Biochemist: Which surface does this minibinder cover on its target, an EXPERA domain-containing protein from Streptomyces?

The target sequence is MPLLADSPPTPARRPAPASGDRMVLGFLAFSLTAALTLELYFVLHAQDLDERHDLFARGFQLYGRGDRTYAGQGDVYLPFALETINLCVVQVLNCALAHAVVRRRAWRHPLQLAIGSYLSGSVVLYFWHAHAAGYPDMPHHSVGGYVLFYVPNLPWLVGNLWMAAASFRALVRSVKEGETSR

The starting binder is GLTPEDLRVLSGAQFPEFIFAAQAYQGLRMGLRRDPDNPRLRRALERLAATPAGRVVERIVRAR

Predicted structure:
């Protein structure tokens, strides 16, 4: 609008973060909190989780109606591997991404695409592996078992897929702009 | 219980080492669950438990 052009110039610093940036930072905070509480708890107690009685243990035991390995039963190696990677590698990358979002680093979108693709892909792999194997760790193949298996993973699937898609679009836009500048 | 050094690990700059030690310790214990007489895994677990961060993990894991 012409009237806005008559306003004093805004300092040539950083504009306010876009709503997408705040959503990414909020999702990273959610992911870090879940890692330092739920995922760390599982890493520390996976081998005796079925014998514990605290609130976290009861939550994992409830989830165990969809996947008993998250209740400490059966072969816990795949969930242990996924949770240790999420805790030890992914959270380091998430902290770097949060820094890149806040400081507007050029490498933000390549990193965000990588993290989002890995984590959404890992959820798809987890679902696909269980489906291909016939849900051997679901104690009862009931509606409740399937709901408990799939629904609690949806925040990670949806949030990371959204982050990956947003960065993919941003990177494509940047490539198109570079092509038109030649 | 936890010693003052253990609390420094959990509350200070060594917290990242605690996180990585938790993964390593439990991974070695899971390996020993499948192969209890493996001397490489036993030695690795012993070496890890001798570190400040590994000691904290061991105390937490073994506490009831």
């Amino acid at each position: 609008m012409p009237l806005l052009a008559d306003s004093p110039p805004t300092p040539a610093r950083r504009p306010a973060p876009a709503s997408g940036d705040r959503m990414v930072l909020g999702f990273l905070a959610f992911s870090l909190t879940a890692a330092l509480t739920l995922e760390l708890y599982f890493v520390l107690h996976a081998q005796d989780l079925d014998e514990r009685h605290d609130l976290f243990a009861r939550g994992f035991q409830l989830y165990g109606r969809g996947d008993r390995t998250y209740a400490g039963q059966g072969d816990v190696y795949l969930p242990f591997a996924l949770e240790t990677i999420n805790l030890c590698v992914v959270q380091v990358l998430n902290c770097a991404l949060a820094h890149a979002v806040v400081r507007r680093r050029a490498w933000r979108h390549p990193l965000q695409l990588a993290i989002g693709s890995y984590l959404s892909g890992s959820v798809v792999l987890y679902f696909w592996h269980a489906h291909a194997a016939g849900y051997p760790d679901m104690p009862h193949h009931s509606v409740g078992g399937y709901v408990l298996f799939y629904v609690p993973n949806l925040p990670w699937l949806v949030g990371n897929l959204w982050m990956a898609a947003a960065s993919f679009r941003a990177l494509v836009r940047s490539v198109k702009e570079g092509e038109t500048s030649r | 219980g936890l010693t003052p050094e253990d609390l420094r690990v959990l509350s200070g700059a060594q917290f990242p080492e605690f996180i990585f030690a938790a993964q390593a310790y439990q991974g070695l214990r899971m390996g020993l669950r499948r192969d209890p007489d493996n001397p490489r895994l036993r030695r690795a677990l012993e070496r890890l438990a001798a570190t400040p961060a590994g000691r904290v993990v061991e105390r937490i894991v073994r506490a009831r």

Structural biologist: A largely hydrophobic, helical face, including target L36, L40, L44, Y77, F80, T84, L87 and C88. The binder's second helix lies along it, with its fourth helix at the edge. All structures and outcomes here are computed, with no affinity measurements behind them.

Biochemist: What happens with I to V at position 19 plus R to I at position 29?

Structural biologist: Binder I19 rests against target L40 and L87, while R29 grazes target Q47. The predicted effect is strongly negative, and no reliable pose emerges. Valine may leave a gap between the leucines, but the two replacements cannot be judged separately.

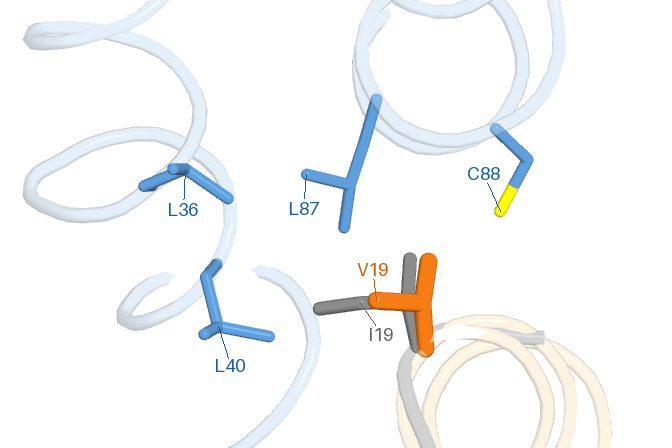
I to V at position 19, overlaid on the earlier pose near target L36, L40, L87 and C88, with the old side chain gray, the new one orange and target residues blue. Throughout, dashed lines are the polar contacts of just the one model drawn; the text counts only contacts that most of the models share.

Biochemist: And M to I at position 30?

Structural biologist: M30 lies against target Q47, V76, Y77 and F80, and its backbone hydrogen-bonds to Y77. Predicted binding is reduced, and the binder's placement becomes uncertain. Isoleucine branches near the backbone and probably cannot follow this surface as flexible methionine does.

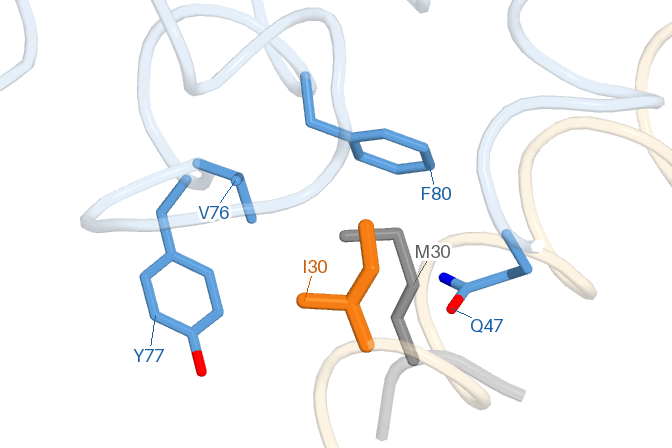
M to I at position 30, with target Q47, V76, Y77 and F80.

Biochemist: How about G to D at position 27?

Structural biologist: G27 just brushes target F80. Aspartate is predicted to impair binding severely, leaving no dependable pose. A negative charge beside an aromatic face would likely lose water without gaining a partner.

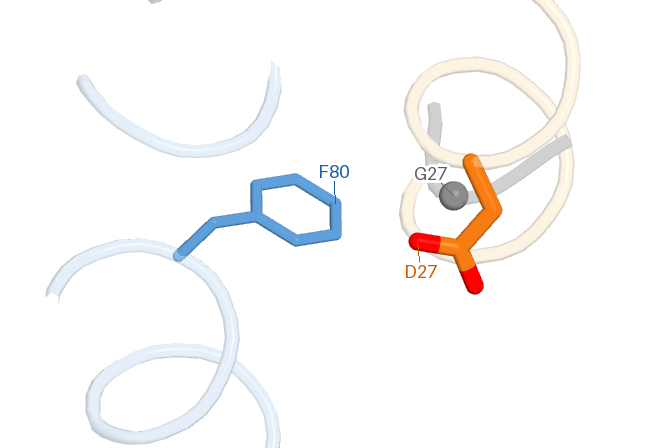
G to D at position 27, with target F80.

Biochemist: What about G to S at position 27 with R to K at position 33?

Structural biologist: Besides the glycine's light contact with F80, R33 skims target Q47. This pair is predicted to improve binding, so it replaces the starting design as the current lead. S27 and K33 keep the same faint contacts, which leaves the gain unexplained, and neither can take the credit alone.

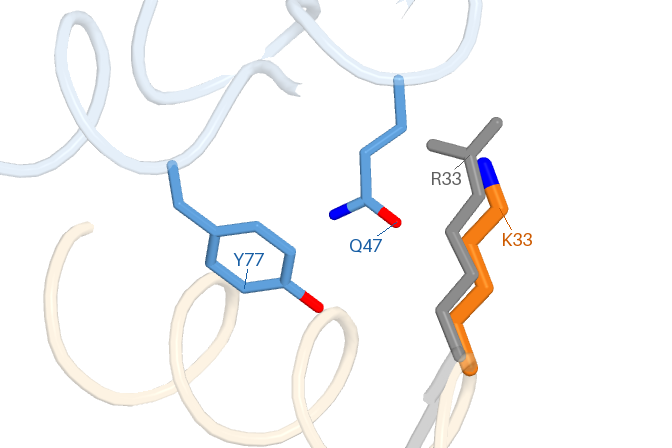
R to K at position 33, with target Q47 and Y77.

Biochemist: On that background, R to E at position 29?

Structural biologist: R29 makes only glancing contact with target Q47. Even so, predicted binding is sharply reduced, with no trustworthy pose. Reversing the charge might bring repulsion from the target's nearby D48 and E51, though that is conjecture.

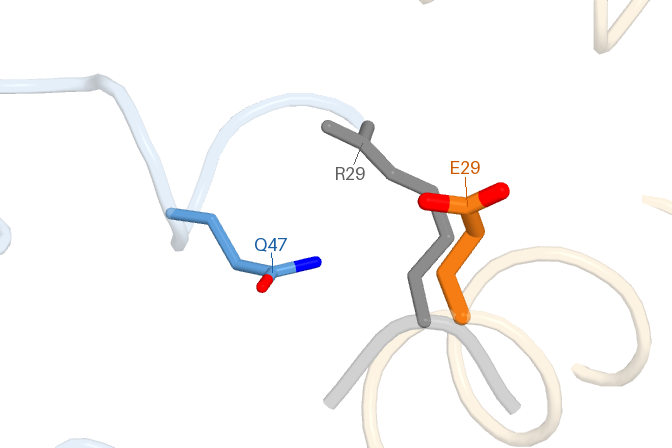
R to E at position 29, with target Q47.

Biochemist: What does Q to M at position 26 do?

Structural biologist: In the current lead, Q26 hydrogen-bonds to the backbone of target V43 and L44 and leans on F80. The predicted effect is very negative, and the complex is no longer well defined. Methionine is similar in size but cannot donate hydrogen bonds, so it probably removes a polar anchor.

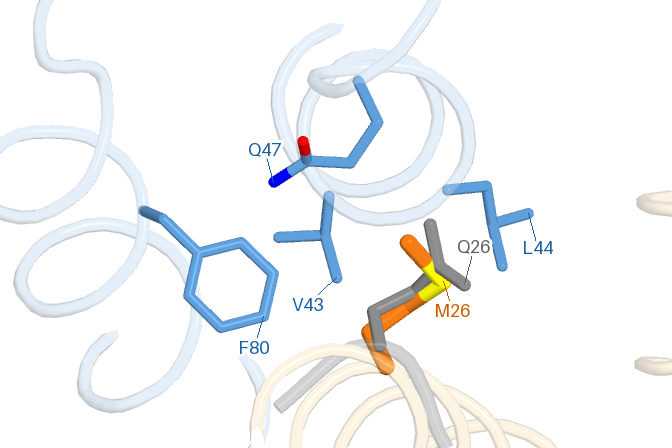
Q to M at position 26, with target V43, L44, Q47 and F80.

Biochemist: And Q to L at position 23?

Structural biologist: Q23 sits against target T84 and C88. Leucine is predicted to impair binding greatly, and no convincing pose remains. Hydrophobicity alone evidently does not suffice here; the forked side chain may fit poorly.

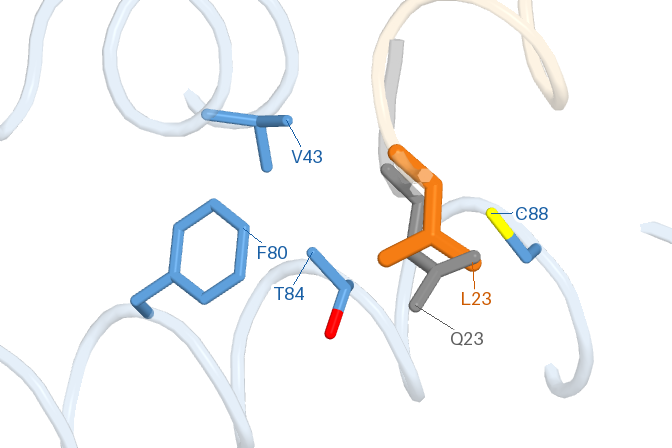
Q to L at position 23, with target V43, F80, T84 and C88.

Biochemist: Suppose we take R to Y at position 29?

Structural biologist: Again the arginine's only contact is a slight one with target Q47. Predicted binding is much reduced, and the binder finds no settled position. Tyrosine is neutral, so charge repulsion cannot explain both this and glutamate. Losing arginine itself may be the shared cost.

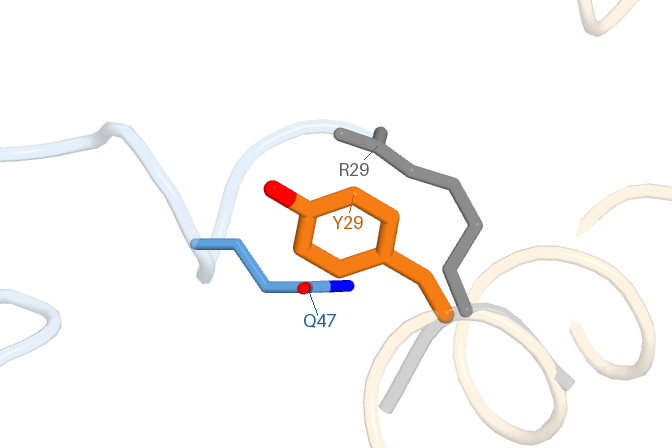
R to Y at position 29, overlaid on the earlier pose near target Q47.

Biochemist: In the fourth helix, what about I to K at position 60?

Structural biologist: I60 lightly touches target L44 and H45. The predicted effect is negative, with the pose in doubt. Lysine may sit badly beside the leucine or disturb the binder's own packing.

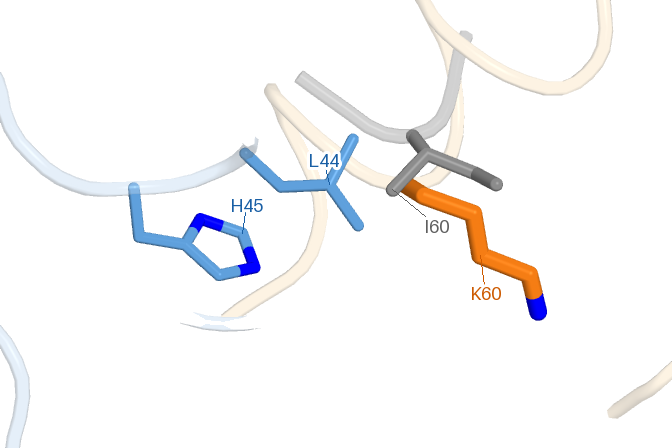
I to K at position 60, with target L44 and H45.

Biochemist: And R to Q at position 29 together with I to V at position 60?

Structural biologist: Both original residues are peripheral, R29 by target Q47 and I60 by L44 and H45. The pair is predicted to impair binding heavily and yields no reliable placement. That fits a need for arginine at 29, but the shorter valine could also contribute.

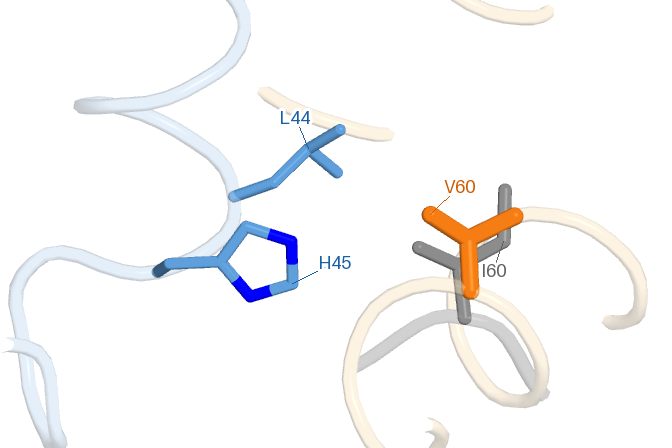
I to V at position 60, overlaid on the earlier pose near target L44 and H45.

Biochemist: How does M to Y at position 30 fare?

Structural biologist: The methionine nestles among target Q47, V76, Y77 and F80, with its backbone bonded to Y77. With tyrosine, predicted binding is reduced and the pose is unresolved. Together with isoleucine, this suggests the site prefers a slender, flexible chain to a branch or ring.

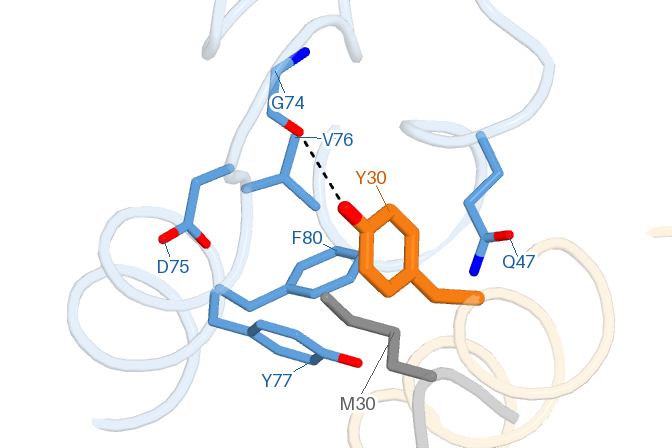
M to Y at position 30, with target Q47, V76, Y77 and F80 among the residues drawn.

Biochemist: What about A to P at position 13?

Structural biologist: A13 is in a binder loop and has no persistent target contact. The predicted effect is positive, making this variant the current lead. Proline makes no steady contact either, so the interface offers no explanation. It may stiffen the loop leading into the second helix.

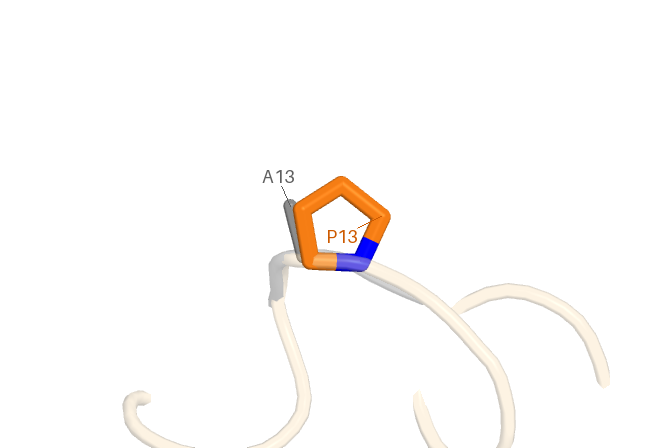
A to P at position 13, with no target residue close enough to draw.

Biochemist: With that in place, I to M at position 60?

Structural biologist: The isoleucine only skims target L44 and H45. Methionine is predicted to impair binding substantially. It keeps those light contacts, while binder Q26 gains packing against target V43 and the backbone of binder A63 hydrogen-bonds to target R52. These additions do not explain the loss. As with lysine, isoleucine's shape may be missed within the binder.

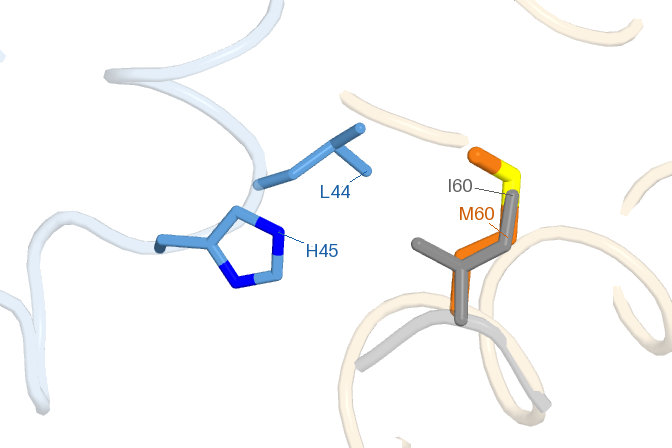
I to M at position 60, with target L44 and H45.

Biochemist: And F to M at position 15?

Structural biologist: F15 presses against target L36. Predicted binding is reduced. M15 only brushes L36 and L40, and although binder F18 gains contact with target L44, I19 loses L40. The broad ring probably seats this end of the helix better.

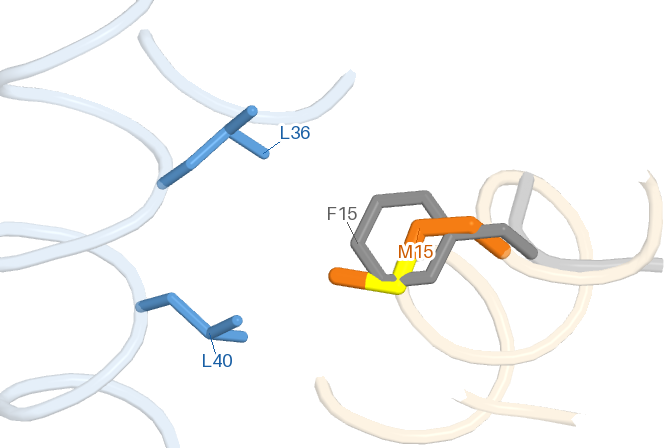
F to M at position 15, with target L36 and L40.

Biochemist: What of F to K at position 20?

Structural biologist: F20 covers target C88. The predicted effect is strongly negative, and no credible pose survives. Lysine presumably removes a hydrophobic contact while placing a charge against a nonpolar patch.

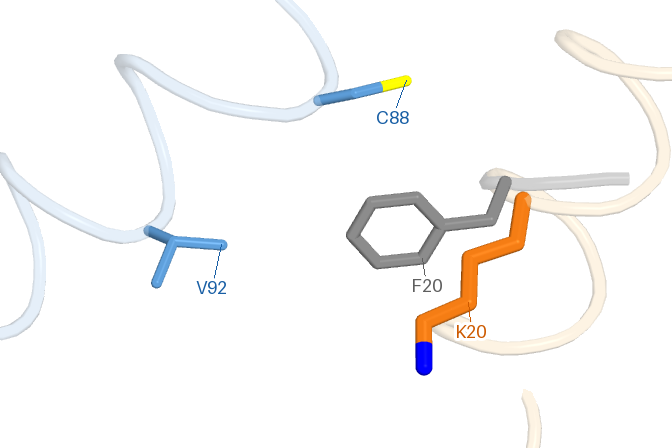
F to K at position 20, overlaid on the earlier pose near target C88 and V92.

Biochemist: How about Q to P at position 23?

Structural biologist: The glutamine contacts target T84 and C88. Proline is predicted to improve binding, and this variant becomes the current lead. P23 keeps both contacts and adds target V43, while binder V61 gains contact with target L44. Target Y77 loses its hydrogen bond to M30's backbone and its packing with R34. Proline usually strains a helix, but here its compact ring, or a slight bend, may permit a closer fit than leucine could.

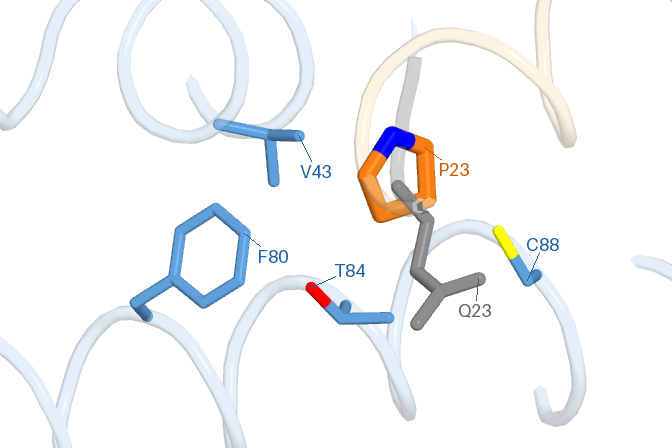
Q to P at position 23, with target V43, F80, T84 and C88.

Biochemist: And A to H at position 22?

Structural biologist: A22 tucks against target L44. Predicted binding is greatly reduced, with no clear pose. A bulky, polar ring probably cannot fit where a methyl group sits.

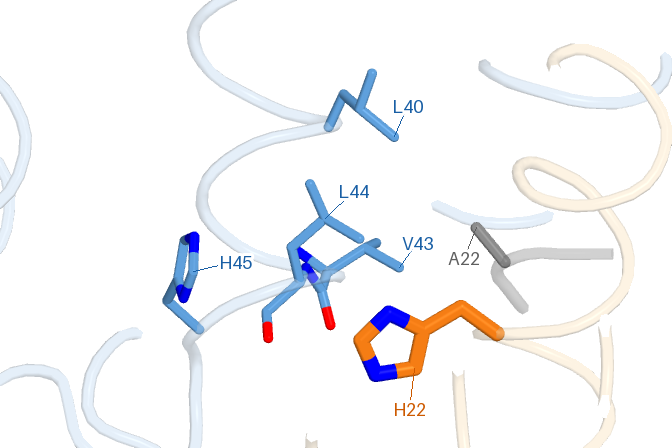
A to H at position 22, with target L40, V43, L44 and H45.

Biochemist: What happens with P to V at position 23?

Structural biologist: P23 meets target V43, T84 and C88. The predicted effect is negative. Valine retains T84 and C88 but loses V43, which binder Q26 now contacts and hydrogen-bonds to through the target backbone. Binder F18 also loses target L40, and A22 loses L44. This suggests that proline's geometry, beyond its small size, seats the helix.

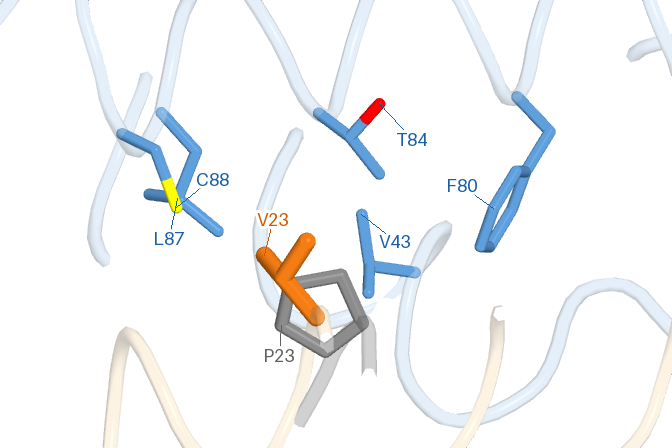
P to V at position 23, with target V43, F80, T84, L87 and C88.

Biochemist: Which design is best overall?

Structural biologist: The one carrying A to P at position 13, Q to P at position 23, G to S at position 27 and R to K at position 33. Its predicted binding is greatly improved over the start, and its interface is modelled with confidence.

Its sequence is GLTPEDLRVLSGPQFPEFIFAAPAYQSLRMGLKRDPDNPRLRRALERLAATPAGRVVERIVRAR

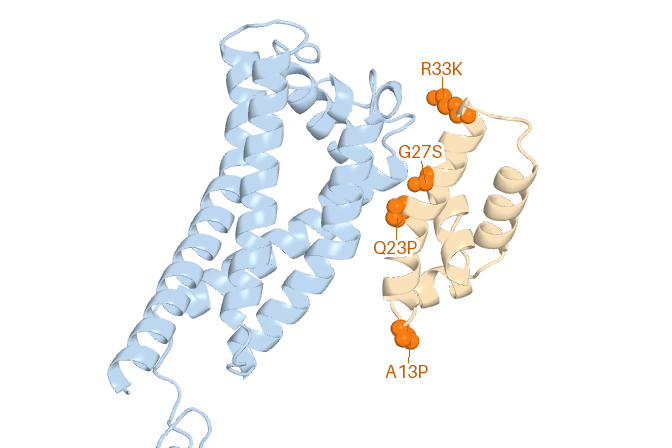
The whole final complex, with the target pale blue, the binder pale orange and side chains that differ from the start as orange spheres.

Biochemist: So what does this target want from a binder?

Structural biologist: The predictions favor a closely fitted, mostly hydrophobic helix. Binder F15, F18, I19 and F20 cover target L36, L40, L87 and C88. Position 22 favors a small side chain against L44, which binder V61 also contacts, and position 23 favors proline against V43, T84 and C88. Q26 supplies a hydrogen bond to the target backbone, flexible M30 spans Q47, Y77 and F80, and R34 hydrogen-bonds to Y77.

They also favor keeping P13, the S27 and K33 pair, R29 and I60, despite little or no target contact. They argue against charge near the nonpolar face, as with lysine at 20 or aspartate at 27, against bulk at 22, branches or rings at 30, and losing the hydrogen-bond donor at 26.